# Editing an antibody Fv against a DUF7352 domain-containing protein

The starting design is an antibody Fv that sits across strands and loops of a DUF7352 domain-containing protein from Desulfogranum, mainly through its heavy chain.

Target sequence: MKTIRKYHLQPNKHQTIKLPTGSRILGVDAKGEDTPVLWALVDPEKDTELKSLALYATGTELPDDPGHYLGSFQLFDGTLEFHAFEEQTLSTQE

Starting design: VH: QVHLVQSGSELKKPGASVKVSCKASGYGIIVWTFKWVRQAPGQGLEWMGWIFIFDEEIAYAQGFTGRFVFSLDTSVDTAFLEISSLKTEDTGIYYCATYAVPNNDYIEDDDGGEYVWGRGTLVTVSS VL: QSVLTQPPSASGTPGQSVNISCSGSSSNIGAYYTYWYQQLPGTAPKLLIYRNDKRPSGVPDRFSGSKSDTSASLAISGLRSEDEADYYCATFDKTLIQYLFGGGTKLTVL

Binder residues carry the prefix H: (heavy) or L: (light), and target residues have none. Numbering is sequential along each chain. All structures and outcomes are computed, and none has been checked by experiment.

H:Trp32 hydrogen-bonds to the Leu9 backbone and lies against Gln10, Pro11, Pro36 and Leu55, while H:Phe54 covers Pro11 to Lys13, Leu55 and Phe82. CDR-H3 follows the strand from Arg5 to His8. Both chains touch Phe76, and light-chain tyrosines meet Glu33 and Asp77. Each round edits the best design so far, called the parent sequence.

## Round 1: H:I107V and H:G112D

Together, H:I107V and H:G112D are predicted to be advantageous, and both enter the parent sequence. In CDR-H3, valine keeps isoleucine's backbone hydrogen bond with Lys6 and its packing along Lys6 to His8. Where glycine had no lasting contact, H:Asp112 hydrogen-bonds to His8, and nearby H:Asp110 gains a salt bridge with Lys6. These polar contacts may explain the gain, although neither edit is tested alone.

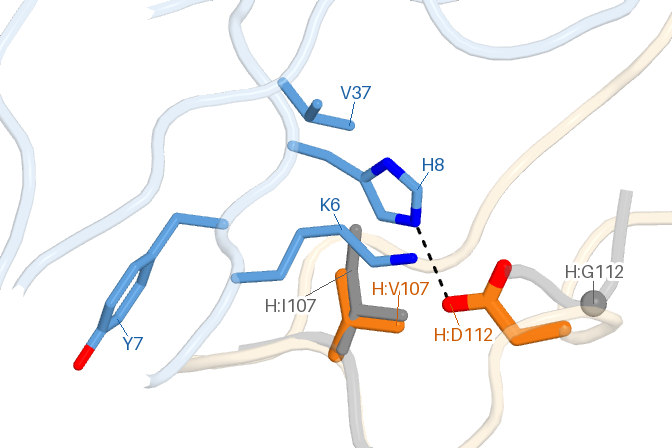
H:I107V and H:G112D, with old side chains in gray, new ones in orange and target Lys6, Tyr7, His8 and Val37 in blue. Throughout, dashed lines are the polar contacts of just the one model drawn; the text counts only contacts that most of the models share.

## Round 2: H:V101T

H:V101T is predicted to be tolerated, leaving the parent sequence unchanged. Threonine, shaped much like valine, keeps this CDR-H3 position against His8 and Thr35 and adds a hydrogen bond to Thr35. H:Trp32 also reaches Phe73, but lost packing of H:Tyr99 with Thr35 and H:Asp112 with His8 may offset these gains.

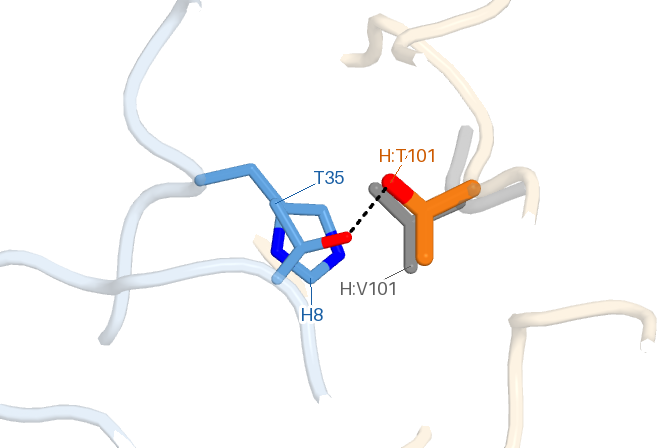
H:V101T beside target His8 and Thr35.

## Round 3: L:Y35L

The CDR-L1 edit L:Y35L is predicted to be neutral and is not kept. Leucine gives up tyrosine's hydrogen bond to Glu33 and finds no stable partner, suggesting that this bond contributes little.

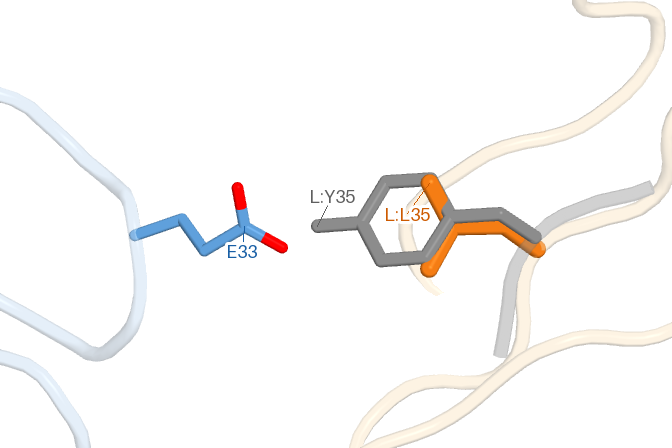
L:Y35L near target Glu33.

## Round 4: L:Y35W

At the same position, L:Y35W is predicted to be tolerated without benefit, so tyrosine stays. Tryptophan also loses the Glu33 bond and makes no persistent contact. Neither a smaller nor a larger side chain appears to matter much here.

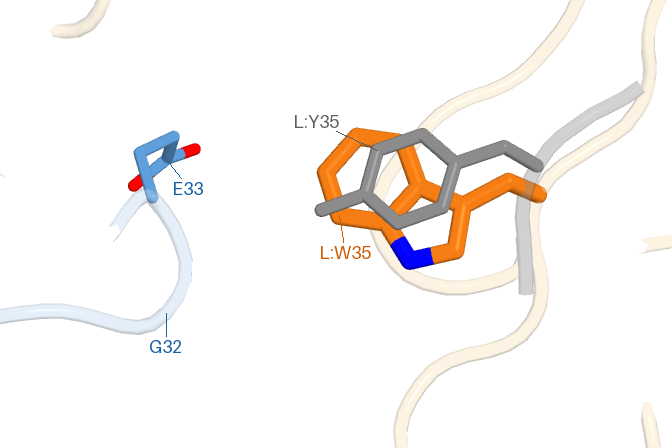
L:Y35W with target Gly32 and Glu33.

## Round 5: H:F52L

H:F52L, in CDR-H2, is predicted to be advantageous and is carried forward. Phenylalanine touches Leu75, Phe76, Leu80 and Phe82, whereas leucine retains only Leu75 and Phe82. Elsewhere, L:Phe92 comes against Asp77. The smaller side chain may fit this hydrophobic patch more comfortably, although the contacts alone do not explain the gain.

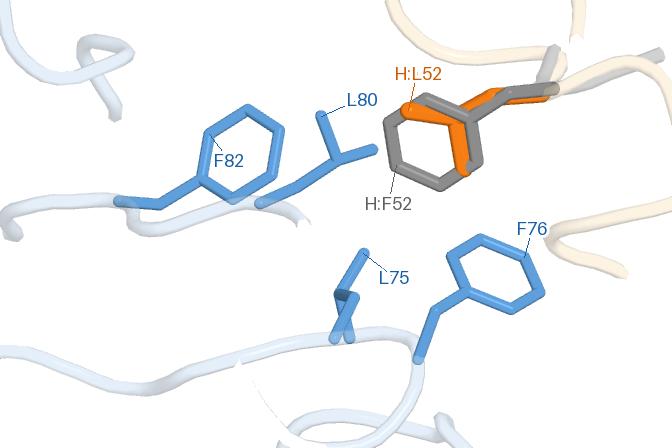
H:F52L among target Leu75, Phe76, Leu80 and Phe82.

## Round 6: L:Y32F

The prediction for L:Y32F is that it is tolerated, and the parent sequence stands. Either ring rests against Asp77 from CDR-L1, so the tyrosine hydroxyl seems dispensable.

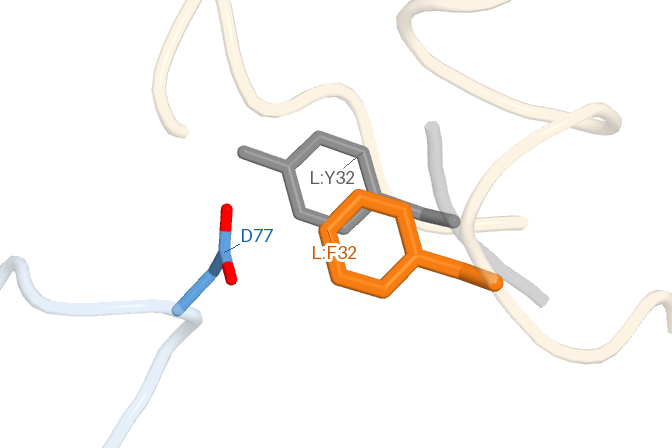
L:Y32F beside target Asp77.

## Round 7: H:D112E and L:Y32F

Combining H:D112E with L:Y32F is predicted to be neutral, and neither is adopted. Glutamate keeps the hydrogen bond to His8 but loses aspartate's packing there, while L:Phe32 still meets Asp77. A carboxylate on either length of side chain apparently suits the histidine.

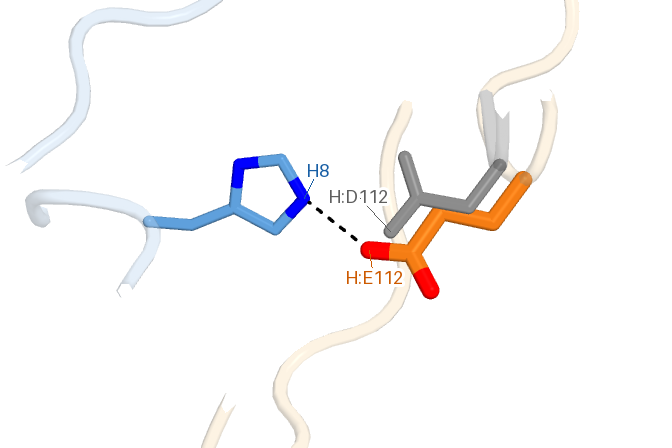
H:D112E next to target His8.

## Round 8: H:V101K and L:Y32F

H:V101K with L:Y32F is predicted to be damaging, and the pair is discarded. Lysine still touches His8 and Thr35, and phenylalanine Asp77. Despite some new packing elsewhere, H:Tyr99 loses its packing with Thr35, H:Tyr115 with Glu33 and L:Phe92 with Asp77. Since L:Y32F alone is neutral, lysine is the likely cause, perhaps because its long, charged side chain unsettles a site suited to compact ones.

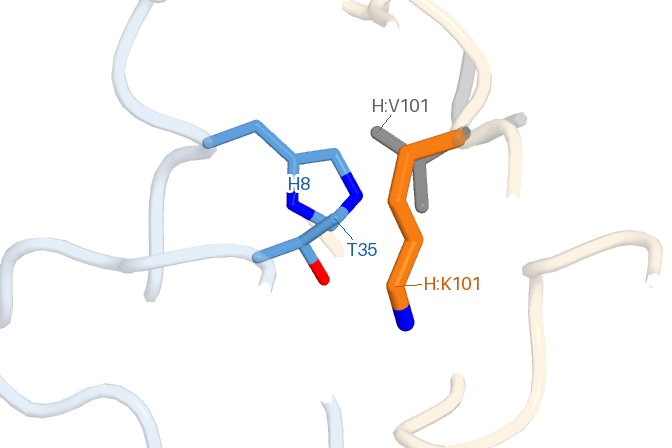
H:V101K with target His8 and Thr35.

## Round 9: H:W32F and H:P102Q

The pair H:W32F and H:P102Q is predicted to be severely damaging and is dropped. Lacking the indole NH, phenylalanine cannot keep the CDR-H1 hydrogen bond to the Leu9 backbone. It also loses Leu55 and Leu75, though it gains Thr35. H:Gln102, like the proline it replaces, only grazes His8. The contacts point to the missing tryptophan, but removing proline could also loosen CDR-H3.

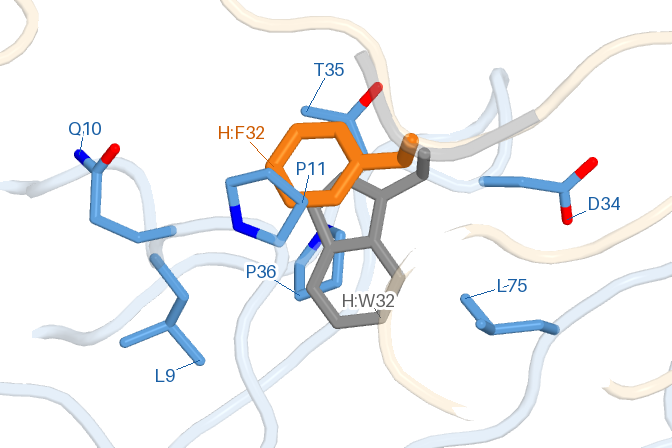
H:W32F amid target residues including Leu9, Gln10, Pro11, Pro36 and Leu75.

## Round 10: H:Y99F and H:Y106F

Two CDR-H3 edits, H:Y99F and H:Y106F, are predicted to be tolerated together and are not retained. H:Phe99 stays against Glu33 and Thr35, and H:Phe106 against Arg5 and Tyr7. The rings probably matter more than their hydroxyls.

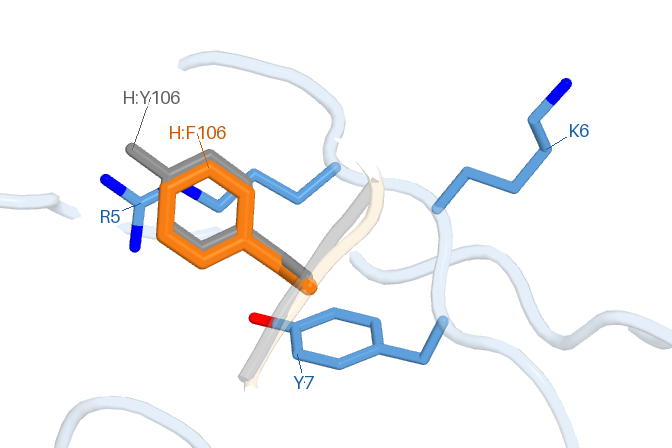
H:Y106F alongside target Arg5, Lys6 and Tyr7.

## Round 11: L:T34V

L:T34V is predicted to be neutral, so threonine remains. Neither residue at this CDR-L1 position engages the target steadily, and their similar shapes presumably leave the loop undisturbed.

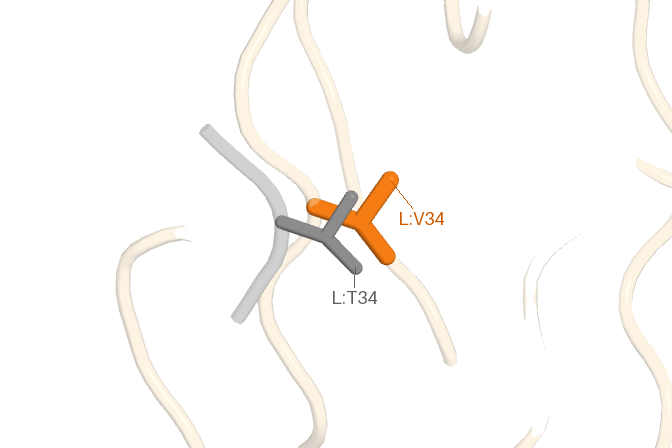
L:T34V, with no target residue near enough to draw.

## Round 12: H:V101P

On its own, H:V101P is predicted to be highly damaging, and valine is kept. Proline touches His8 but no longer Thr35. Further along CDR-H3, H:Asn103 loses its hydrogen bond to Gln10, H:Val107 its packing with Tyr7 and H:Asp110 its salt bridge with Lys6. Proline restricts the backbone and lacks an amide hydrogen, so a distorted loop is a plausible cause.

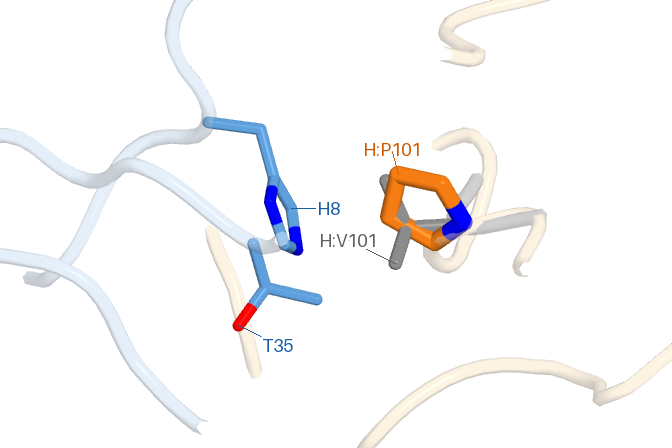
H:V101P near target His8 and Thr35.

## Round 13: H:N103D and L:I97L

H:N103D plus L:I97L is predicted to be tolerated, with no change to the parent sequence. Aspartate preserves asparagine's hydrogen bond to Gln10, and the edited CDR-L3 position has no consistent target contact before or after. A new contact between L:Tyr33 and Gly32 brings no evident benefit.

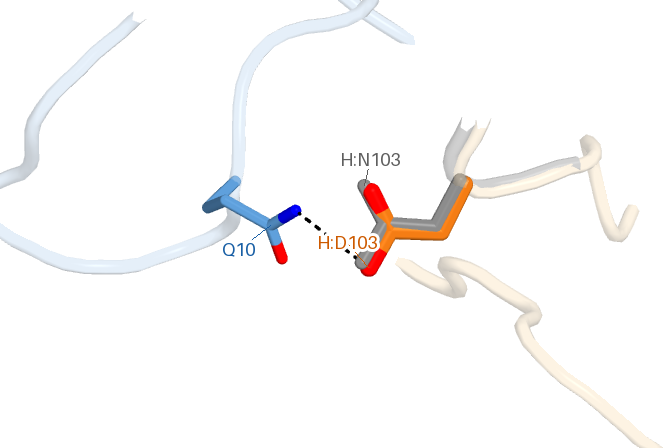
H:N103D beside target Gln10.

## Round 14: H:I30F and H:T33M

In CDR-H1, H:I30F and H:T33M are jointly predicted to be severely damaging, and both are rejected. Phenylalanine extends isoleucine's contact with Gln10 to His8, Leu9 and Pro11, while methionine keeps threonine's contact with Phe76. Packing also grows elsewhere, so the contacts do not explain the result. Crowding by either larger side chain is possible.

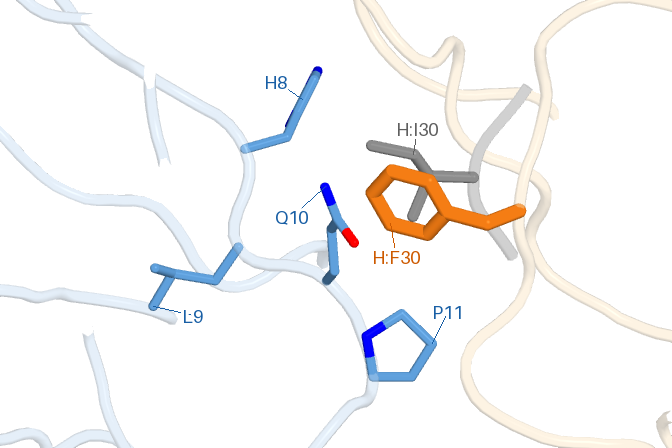
H:I30F with target His8, Leu9, Gln10 and Pro11.

## Round 15: H:T33S and H:Y115S

The combination of H:T33S and H:Y115S is predicted to be advantageous and joins the parent sequence. H:Ser33 still touches Phe76, which gains contact with H:Leu52 and loses it with L:Tyr99. In CDR-H3, H:Ser115 gives up tyrosine's hydrogen bond and packing with Glu33. Reduced bulk may let the loops settle better, but neither edit can be credited separately.

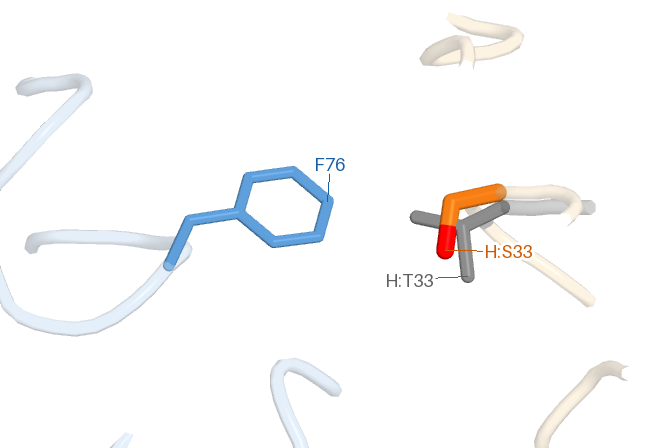
H:T33S next to target Phe76.

## Round 16: H:L52F and H:D112T

Pairing H:L52F with H:D112T is predicted to be highly damaging, and the parent sequence stands. Phenylalanine adds Leu75 and Leu80 to leucine's current contacts with Phe76 and Phe82. Threonine loses aspartate's hydrogen bond and merely brushes His8. Both may contribute, since one reverses the favorable edit of round 5 and the other removes a carboxylate.

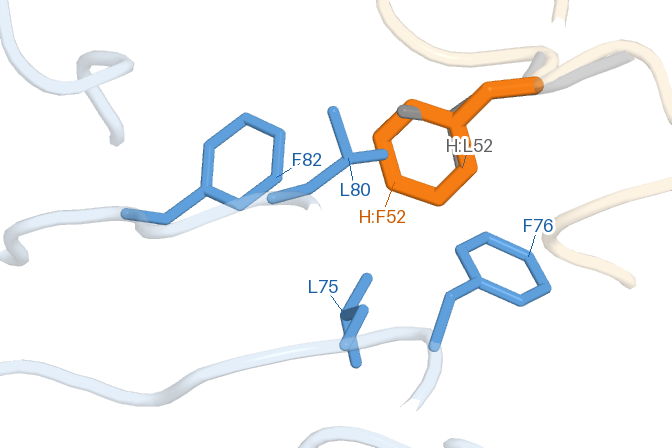
H:L52F among target Leu75, Phe76, Leu80 and Phe82.

## The design with H:T33S, H:F52L, H:I107V, H:G112D and H:Y115S

The best design is the one from round 15. It is predicted to be far better than the start, and its interface is modelled with confidence.

Final design: VH: QVHLVQSGSELKKPGASVKVSCKASGYGIIVWSFKWVRQAPGQGLEWMGWILIFDEEIAYAQGFTGRFVFSLDTSVDTAFLEISSLKTEDTGIYYCATYAVPNNDYVEDDDDGESVWGRGTLVTVSS VL: QSVLTQPPSASGTPGQSVNISCSGSSSNIGAYYTYWYQQLPGTAPKLLIYRNDKRPSGVPDRFSGSKSDTSASLAISGLRSEDEADYYCATFDKTLIQYLFGGGTKLTVL

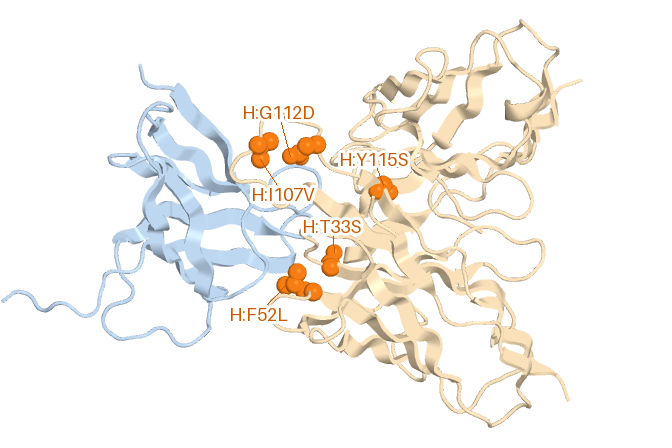
The whole final complex, with the target in pale blue, the binder in pale orange and side chains that differ from the start as orange spheres.

The predictions favor a binder whose heavy chain carries the interface. H:Trp32 supplies a large ring and a hydrogen-bond donor for the Leu9 backbone, while H:Phe54, never varied, covers the neighboring loop. Around Phe76 and Phe82, modest size is favored, with leucine preferred to phenylalanine at H:52 and a small residue at H:33.

In CDR-H3, the favored pattern is a compact valine or threonine at H:101, a hydrogen-bond partner for Gln10 at H:103, rings at H:99 and H:106, and backbone pairing with Lys6 at H:107. Acidic residues complete it: H:Asp110 meets Lys6, aspartate or glutamate at H:112 meets His8, and in the final model H:Asp105 pairs with Lys18. The light-chain positions tested are permissive.

The predictions disfavor proline and probably lysine at H:101. On the evidence of paired edits only, they also argue against replacing H:Trp32, enlarging H:30 and H:33 together, and removing the acid at H:112. Additional contacts alone do not signal better predicted binding.